Scientist: The target is a bacterial cupin domain-containing protein, and the binder is an 81-residue minibinder.
Target sequence: MNEFITPPNHVNFKAKRLFGEMGQIIDGSVAYVDLNGGGPIQRHTHEHNHLFIVTKGEARIEVGEETIIVKKDESYLVNGKVPHAVWNNCSSETVMIGISVKGL
Starting binder sequence: NDDDDEQTIEFRLIGKLDDDDDDDDDDDDDLRIYELRITVKINGKRQYFRLRIIVDDDEITFHFFDSNGNQIATITYDLVK

Folding the sequences together gives this model.
């Protein structure tokens, strides 16, 4: 029974895990990110990758030395081994689907 | 041996229903259909996974498909904050 949570070191960011492992997909989640929301404040790394899909609003992904803007109906695959964080990039709520995918 | 292994992920918006194409500030009641295709090659074997994501105002549905196109799971959630 999953509930919306704010992950550690995230601000104005609520996420809910929707499904678990399915082949190469580790899990899927939906996240609601309010004004100035995002995280983690201290960028993190891990072995799996994240596909971020923006369904409403606009996201800003910090990954390594790059900043990637992901607009509504767009996605970006983050290499989890690169330090990264994601932030709301607009003045309204941003909604994202996060798909965790096994890395090679 | 990482040289032989590969993974590609393709993402597409494959459908949308938007009565208000000229609406500048209203994203309610819109339907979005996304498709994710994951192709992996591990130890010389290729596998394909597809995930179709259907989003409307209050609901998100995930359809999972195997390499042959057979739907192997469906998950629907009410998107209540």
């Amino acid at each position: 029974m999953n509930e919306f949570i704010t992950p550690p070191n995230h601000v104005n960011f609520k996420a809910k895990r929707l499904f678990g492992e399915m082949g190469q997909i580790i899990d899927g989640s939906v996240a609601y990110v309010d004004l100035n929301g995002g995280g983690p404040i201290q960028r993190h790394t891990h072995e799996h990758n994240h596909l971020f899909i923006v369904t409403k609003g606009e996201a800003r992904i910090e990954v390594g030395e790059e900043t990637i803007i992901v607009k509504k109906d767009e996605s970006y695959l983050v290499n989890g081994k690169v330090p990264h964080a994601v932030w709301n990039n607009c003045s309204s709520e941003t909604v994202m689907i996060g798909i965790s995918v096994k890395g090679l | 041996n990482d040289d032989d292994d590969e993974q590609t992920i393709e993402f597409r918006l494959i459908g949308k229903l938007d009565d208000d194409d000229d609406d500048d500030d209203d994203d309610d009641d819109d339907l979005r259909i996304y498709e994710l295709r994951i192709t992996v090659k591990i130890n010389g074997k290729r596998q394909y996974f597809r995930l179709r994501i259907i989003v409307d105002d209050d609901e998100i549905t995930f359809h999972f498909f195997d390499s042959n196109g057979n739907q192997i799971a469906t998950i629907t959630y009410d998107l209540v904050k």
Every structure and binding effect we discuss is computed, not measured, so any of it may turn out to be mistaken. The first mutant carries one substitution in the binder's third strand, Phe49 to Thr. Is it a stronger binder than the parent?

Colleague: No, the prediction is that the two are equivalent, so the starting design remains the parent. Phe49 rests against the target's Gln24. Thr49 touches the target's Ile25 instead, and its side chain hydrogen-bonds to the backbone of Gln24. That new bond possibly makes up for the lost aromatic bulk.

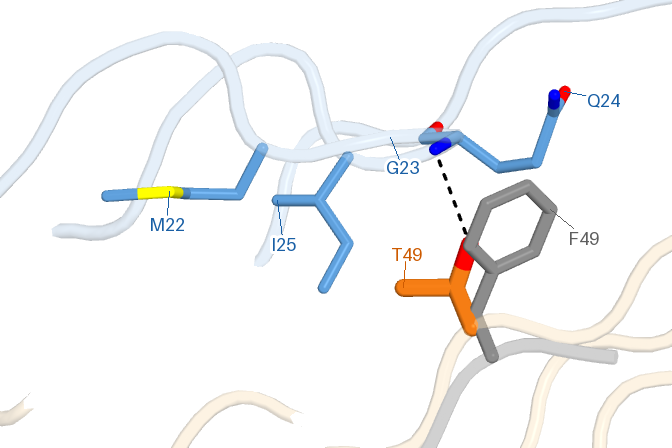
Close-up of Phe49 to Thr, with the old side chain in gray, the new one in orange and the target's Met22, Gly23, Gln24 and Ile25 in blue. These views use one predicted model apiece and draw its polar contacts as dashes; a bond that most other predictions lack is treated as absent in the text.

Scientist: The next mutant combines Glu6 to Tyr in strand 1, Val40 to Lys in strand 2, Phe49 to Leu in strand 3 and Tyr77 to Phe in strand 5. What happens to binding?

Colleague: It is predicted to increase, and this mutant becomes the parent. Val40 touches only the target's Gln24, while Lys40 also reaches Leu104 and hydrogen-bonds to the backbone of Gly103. Leu49 moves from Gln24 to Ile25. Phe77 gives up a hydrogen bond to the backbone of the target's Leu18 but still lies against that residue. Position 6 hardly meets the target either way. Lysine's length and polar end probably help at position 40, but the four substitutions arrive together, so none can claim the gain.

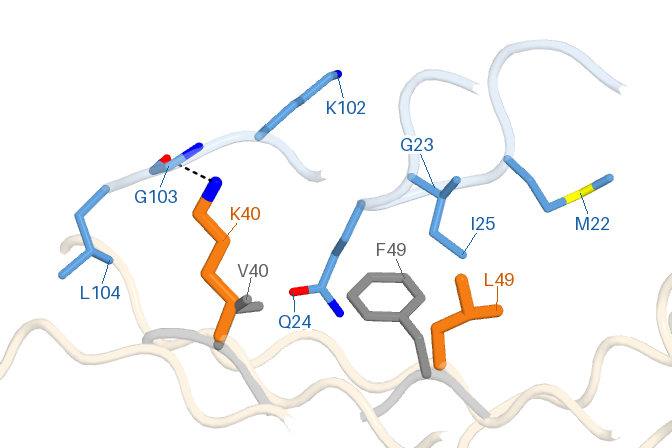
Close-up of Val40 to Lys and Phe49 to Leu, with the target's Met22, Gly23, Gln24, Ile25, Lys102, Gly103 and Leu104.

Scientist: Now a single substitution in the loop near the binder's C-terminus: Val80 to Pro. How does it stack up against the parent?

Colleague: Ahead of it, by the model's estimate, so Pro80 is carried forward. Val80 has no lasting contact with the target, whereas Pro80 sits against the target's Phe4 and Tyr32. Proline's ring plausibly suits these two aromatic neighbors. Since nothing else changes, the predicted gain belongs to this substitution.

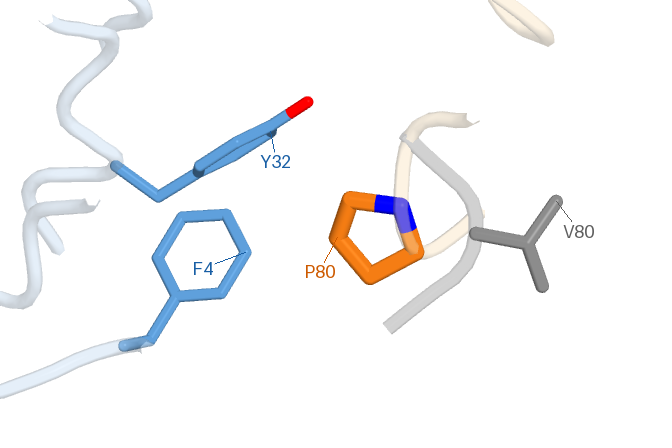
Close-up of Val80 to Pro, with the target's Phe4 and Tyr32.

Scientist: Next, four at once: Leu36 to Ile in strand 2, Gln47 to Ser in strand 3, Thr61 to Ile in strand 4 and Phe77 to Tyr in strand 5. Is this a stronger binder?

Colleague: No, it is expected to be about equivalent, and the parent stays. Ile36 keeps the target's Leu51 but trades Ile99 for Ile53. Gln47 touches Gln24 and bonds to it through its own backbone; Ser47 keeps only a hydrogen bond. Tyr77 adds Lys16 to the existing contact with Leu18, yet Pro80 lets go of both Phe4 and Tyr32. Position 61 touches nothing before or after. Gains and losses may simply cancel.

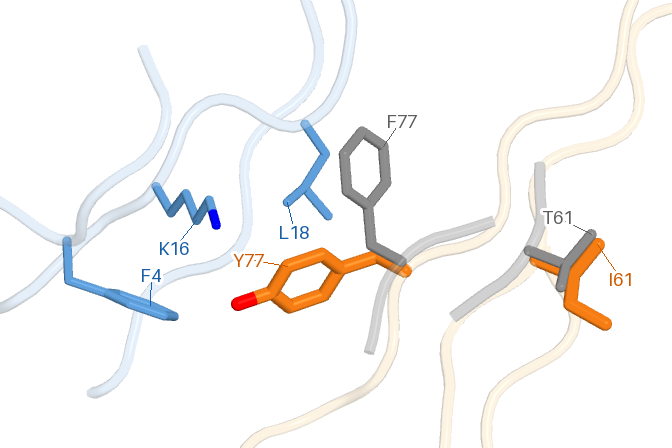
Close-up of Phe77 to Tyr and Thr61 to Ile, with the target's Phe4, Lys16 and Leu18.

Scientist: This mutant has Tyr6 to Asn and Phe11 to Tyr in strand 1, Asp27 to Tyr in a loop, and Tyr34 to Lys in strand 2. Does predicted binding rise or fall?

Colleague: It falls, and by a large amount, so the parent stays. In the parent, Phe11 lies against the target's Ile53, Asp73, Glu74 and Ser75, and Tyr34 touches Ile53, Thr55 and Asp73, with a hydrogen bond to Asp73. Tyr6 and Asp27 contribute little or nothing. For the mutant, the model can't settle on a trustworthy placement, so there are no new contacts to explain the drop or to say which substitution matters.

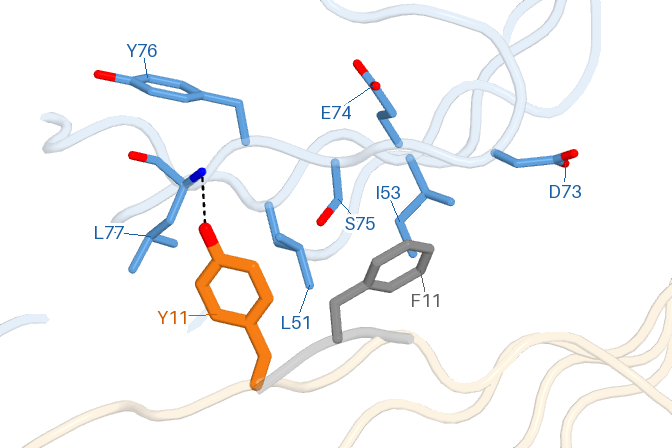
Close-up of Phe11 to Tyr, with the target's Leu51, Ile53, Asp73, Glu74, Ser75, Tyr76 and Leu77.

Scientist: Then Phe11 to Ile in strand 1, Arg32 to Asp and Ile42 to Thr in strand 2, and Ala73 to Tyr in strand 5. Where does that mutant land?

Colleague: Behind the parent, the model predicts, so it is dropped. Arg32 forms a salt bridge with the target's Asp73; Asp32 sets a second negative charge beside it, and that repulsion is a likely part of the loss. Ile11 gains Leu51 but loses Asp73, Glu74 and Ser75. Thr42 only grazes Leu104, which Ile42 covers. Tyr73 still meets Met22, as Ala73 does. The shares can't be separated.

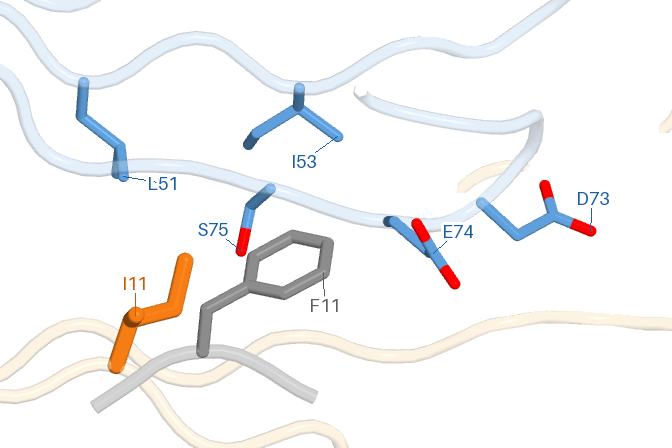
Close-up of Phe11 to Ile, with the target's Leu51, Ile53, Asp73, Glu74 and Ser75.

Scientist: Next come Phe11 to Tyr and Leu13 to Thr in strand 1, Asp57 to Gln in a loop and Phe64 to Tyr in strand 4. Stronger or weaker?

Colleague: Much weaker, according to the prediction; the parent stays. Tyr11 picks up Leu51 but loses Asp73 and Glu74. Thr13 swaps leucine's contact with Asp73 for a hydrogen bond to that residue's backbone. Tyr64 keeps Met22 and loses Phe19. Gln57 has no charge, so the salt bridge from Asp57 to the target's Lys56 disappears, which may account for some of the drop.

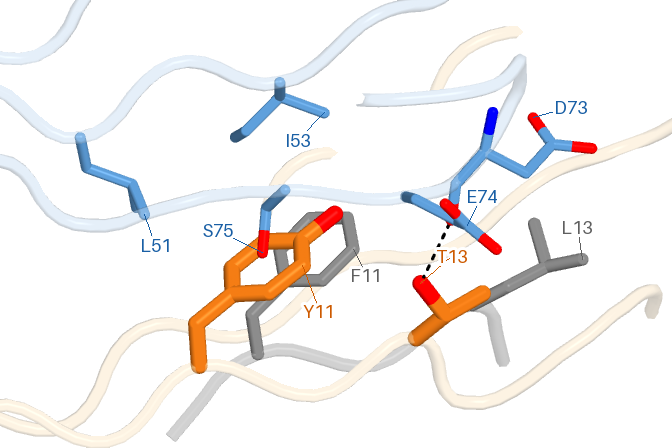
Close-up of Phe11 to Tyr and Leu13 to Thr, with the target's Leu51, Ile53, Asp73, Glu74 and Ser75.

Scientist: And Gln7 to Asn and Phe11 to Leu in strand 1, Tyr34 to His in strand 2, and Ile75 to Lys in strand 5?

Colleague: Predicted binding decreases sharply, and the parent stays. Asn7 keeps glutamine's hydrogen bond to the backbone of the target's Lys102, and Lys75 still touches Phe19. Leu11 gains Leu51 but loses Asp73 and Glu74. His34 loses Thr55 and the hydrogen bond to Asp73; losing that polar link probably hurts, though the other substitutions may hurt too.

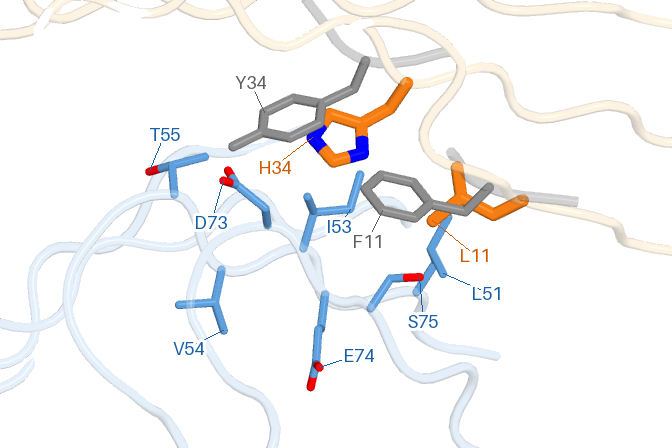
Close-up of Phe11 to Leu and Tyr34 to His, with the target's Leu51, Ile53, Val54, Thr55, Asp73, Glu74 and Ser75.

Scientist: A single one now, in strand 1: Leu13 to Lys. How does it compare with the parent?

Colleague: It is modelled as falling behind, so Leu13 is kept. Leu13 touches the target's Asp73, and Lys13 does too, adding a salt bridge. But Arg32 loses its own salt bridge to Asp73 and bonds to the backbone of Thr55 instead. The two positive side chains seem to compete for one acid, so the new charge pair brings no net benefit.

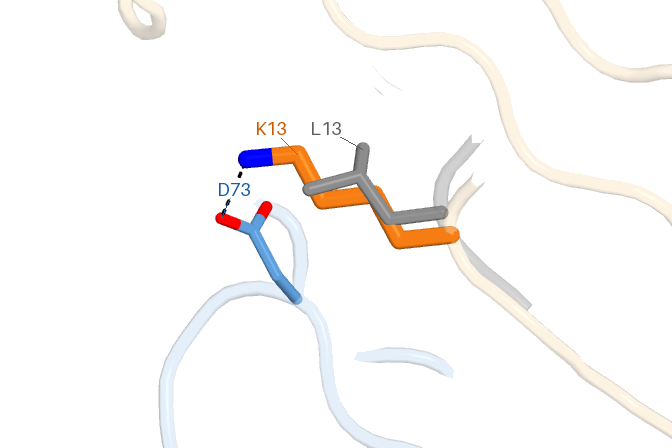
Close-up of Leu13 to Lys, with the target's Asp73.

Scientist: Next, Phe11 to Asn in strand 1, Lys41 to Glu in strand 2, and Gln47 to Leu with Leu49 to Ile in strand 3. Is that a stronger binder?

Colleague: No, a far weaker one in the model's view, and the parent stays. Asn11 keeps Ile53 and Ser75, gaining a hydrogen bond to Ser75, but it loses Asp73 and Glu74. Leu47 still touches Gln24 without the backbone hydrogen bond. Ile49 exchanges Met22 for Gln24 and keeps Ile25. Position 41 is marginal throughout. Asparagine is much smaller than phenylalanine and probably covers this patch poorly, but it isn't tested alone.

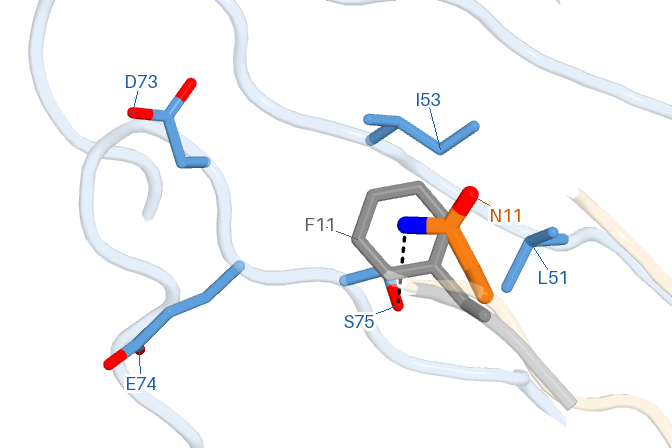
Close-up of Phe11 to Asn, with the target's Leu51, Ile53, Asp73, Glu74 and Ser75.

Scientist: Asp25 to Pro, alone, in a loop. What is the effect?

Colleague: Predicted binding is unchanged, and the parent stays. Neither residue makes lasting contact with the target, which fits the flat result.

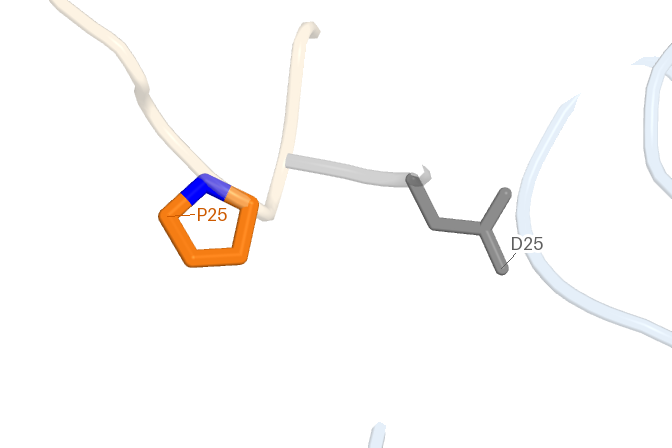
Close-up of Asp25 to Pro, with the old binder laid onto the new pose and no target residue close enough to be drawn.

Scientist: Another single substitution, in strand 5: Ala73 to Lys. Ahead or behind?

Colleague: Roughly level, by prediction, so the parent is unchanged. Both side chains rest on the target's Met22. Elsewhere, the binder's Asp28 gains a salt bridge with the target's Lys56, with no visible payoff. This position seems to tolerate a long, charged side chain.

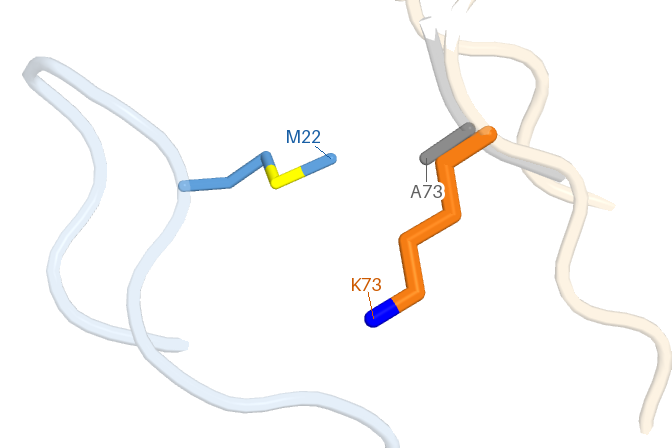
Close-up of Ala73 to Lys, with the target's Met22.

Scientist: Now Asp29 to Glu in a loop, Tyr34 to Ile in strand 2, Tyr48 to Gln in strand 3 and Asp57 to Glu in a loop. Stronger than the parent?

Colleague: No, weaker by a wide margin, the model predicts; the parent stays. Ile34 keeps the target's Ile53 but loses Thr55 and Asp73, and it can't replace tyrosine's hydrogen bond to that acid, a plausible cause of part of the loss. Glu57 keeps the negative charge of Asp57, yet the salt bridge to Lys56 is gone. Positions 29 and 48 offer little either way.

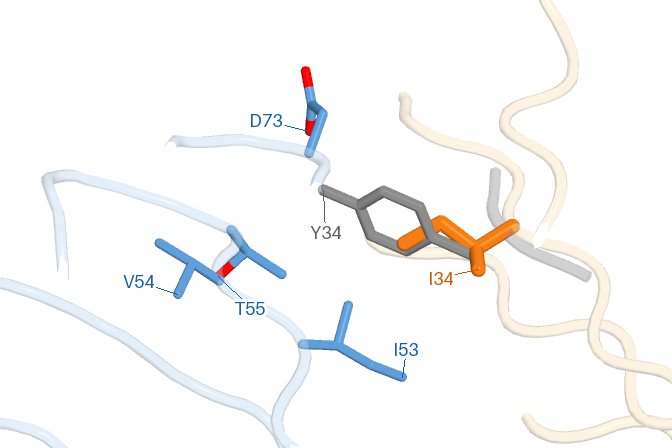
Close-up of Tyr34 to Ile, with the target's Ile53, Val54, Thr55 and Asp73.

Scientist: Then Tyr34 to His in strand 2, Phe62 to Tyr and Phe64 to Leu in strand 4, and Ile75 to Val in strand 5. Which way does binding go?

Colleague: Down, and heavily, on the computed ranking; the parent stays. His34 keeps only Asp73, without the hydrogen bond. Tyr62 holds all its contacts: Leu18, Phe19 and Ile97. Leu64 loses Phe19, and Val75 now only brushes it. Smaller side chains at 64 and 75 probably leave Phe19 less well covered, though His34 may matter as much.

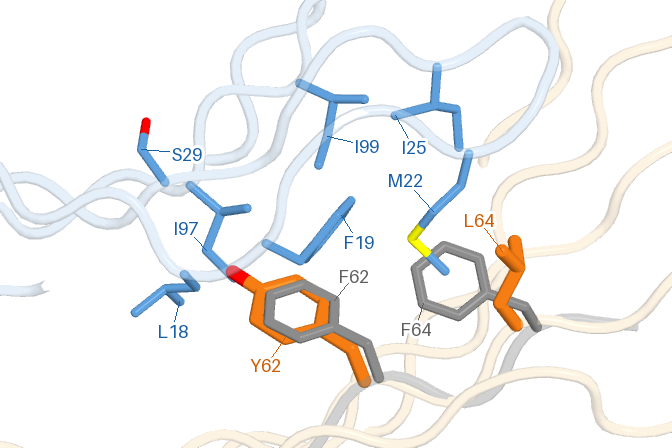
Close-up of Phe62 to Tyr and Phe64 to Leu, with the target's Leu18, Phe19, Met22, Ile25, Ser29, Ile97 and Ile99.

Scientist: Leu36 to Tyr and Lys40 to Tyr in strand 2, Val55 to Ala in strand 3, and Phe77 to Asp in strand 5. How does this one stack up?

Colleague: Far behind the parent, as modelled, so it goes no further. Tyr36 keeps Leu51 and adds Ile53 and Ser75, including a hydrogen bond to Ser75. Tyr40 loses lysine's bond to the Gly103 backbone and its contact with Leu104, touching Gln24 and Val101. Asp77 gains a salt bridge with Lys16, but a charged group is probably a poor match for neighboring Leu18. Position 55 is peripheral.

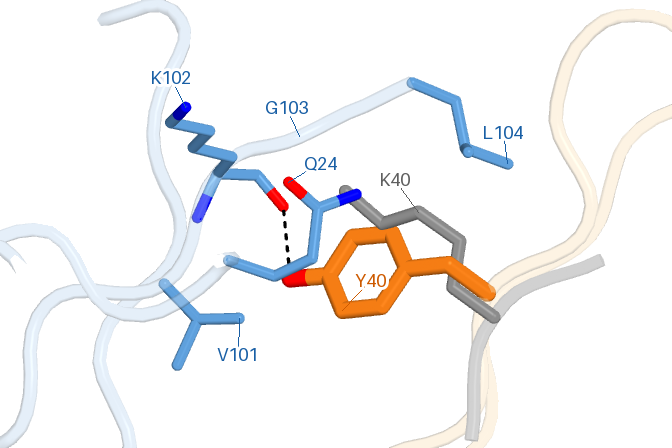
Close-up of Lys40 to Tyr, with the target's Gln24, Val101, Lys102, Gly103 and Leu104.

Scientist: Next, Gln7 to Phe in strand 1, Tyr34 to Thr in strand 2, Gln47 to Glu in strand 3 and Phe77 to Leu in strand 5. A stronger binder?

Colleague: No, a much weaker one is predicted, and the parent stays. What is at stake is Gln7's hydrogen bond to the Lys102 backbone, Tyr34's contacts around Asp73, Gln47's hold on Gln24 and Phe77's contact with Leu18. The model gives no dependable pose for the mutant, so the contacts can't explain the result.

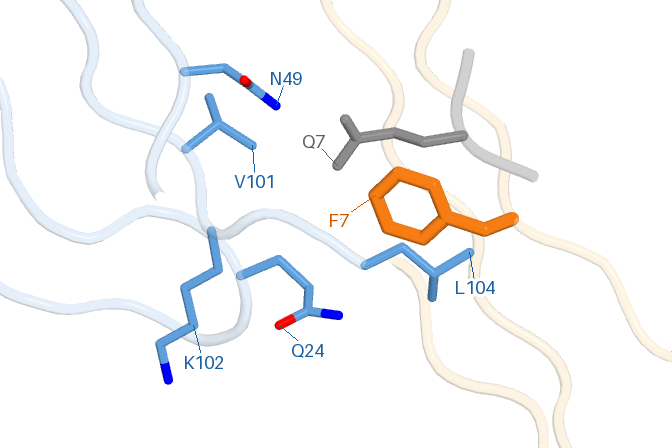
Close-up of Gln7 to Phe, with the target's Gln24, Asn49, Val101, Lys102 and Leu104.

Scientist: Asp25 to Pro returns, now with Leu36 to Val in strand 2, Ile75 to Val in strand 5 and Leu79 to Lys in the loop after it. What is the effect?

Colleague: Predicted binding increases, and this mutant becomes the parent. Val36 keeps Leu51 but loses Ile99, Val75 stays on Phe19, and position 79 remains marginal. The clearest change is at Phe77, which is not itself substituted: it now also meets Phe4, Val30 and Tyr32, while Pro80 loses Phe4. That wider greasy contact may explain the gain. Pro25 alone is level, but the other three can't be told apart.

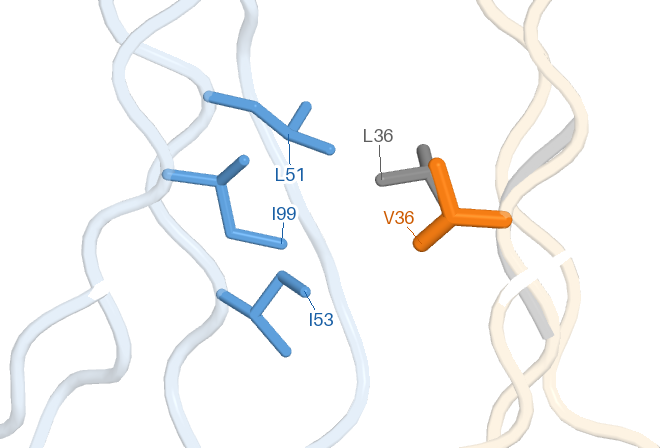
Close-up of Leu36 to Val, with the target's Leu51, Ile53 and Ile99.

Scientist: From that parent, Asp30 to Gln in a loop, Phe64 to Lys in strand 4, Phe77 to Tyr in strand 5 and Pro80 to Ile in the loop after it. Ahead or behind?

Colleague: Behind, the model expects, so the parent stands. Tyr77 hydrogen-bonds to the Leu18 backbone but loses Phe4, Lys16, Val30 and Tyr32. Ile80 loses Tyr32 and just grazes Phe4. Lys64 keeps Met22 but not Phe19, and Gln30 loses the salt bridge to Lys72. The shrunken contact around Phe77 is a likely factor, not an isolated one.

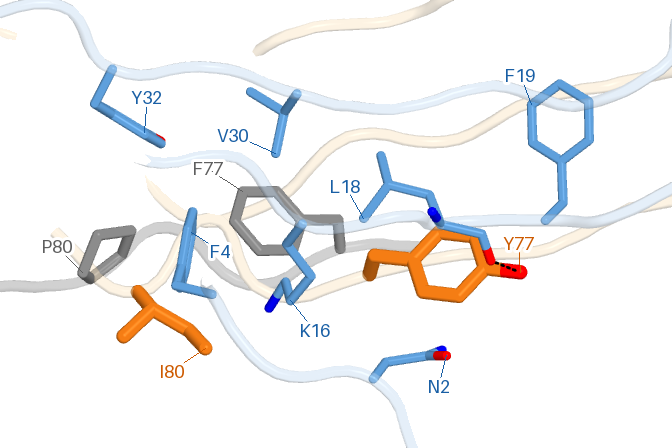
Close-up of Phe77 to Tyr and Pro80 to Ile, with the target's Asn2, Phe4, Lys16, Leu18, Phe19, Val30 and Tyr32.

Scientist: So which design is the overall best?

Colleague: The current parent, with Pro25, Val36, Val75 and Lys79 added to the earlier Tyr6, Lys40, Leu49, Phe77 and Pro80. It is predicted to bind far better than the starting design.
Final binder sequence: NDDDDYQTIEFRLIGKLDDDDDDDPDDDDDLRIYEVRITKKINGKRQYLRLRIIVDDDEITFHFFDSNGNQIATVTFDKPK

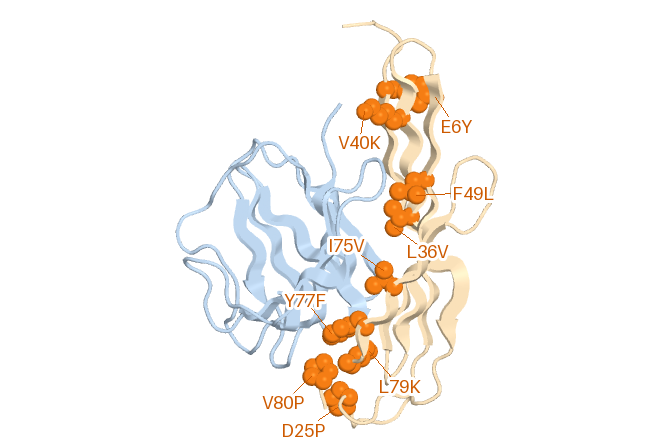
The whole final complex, with the target in pale blue, the binder in pale orange and the side chains that differ from the start as orange spheres.

Scientist: What does this target want from a binder?

Colleague: The predictions favor a broad greasy face with a few well-placed polar contacts. At one edge, they favor Phe77 and Pro80 against the target's Phe4, Leu18, Val30 and Tyr32. Only the proline is proven in isolation, and only within the model; Tyr77 appears in one level mutant and one weaker one. Nearby, Phe62, Phe64 and Val75 cover Phe19, and every mutant that changes Phe64 ranks lower, always in company.

Around Asp73, the favored set is Phe11, Leu13, Arg32 and Tyr34: an aromatic, a greasy residue, one positive charge and a tyrosine that can hydrogen-bond. Every replacement tried at 11 or 34 sits in a losing mutant, but never alone. Lys13 does lose alone, so a second positive charge there looks unhelpful, as does a negative one at 32, with less certainty.

At the other edge, Gln7 and Lys40 suit polar contacts near Lys102 and Gln24, and a modest greasy residue at 49 fits by Met22 and Ile25. Position 36 seems to accept small greasy side chains against Leu51. Positions 25 and 73 look forgiving. What to avoid is trading greasy contact for a lone new hydrogen bond or salt bridge: several mutants gain one and still rank lower.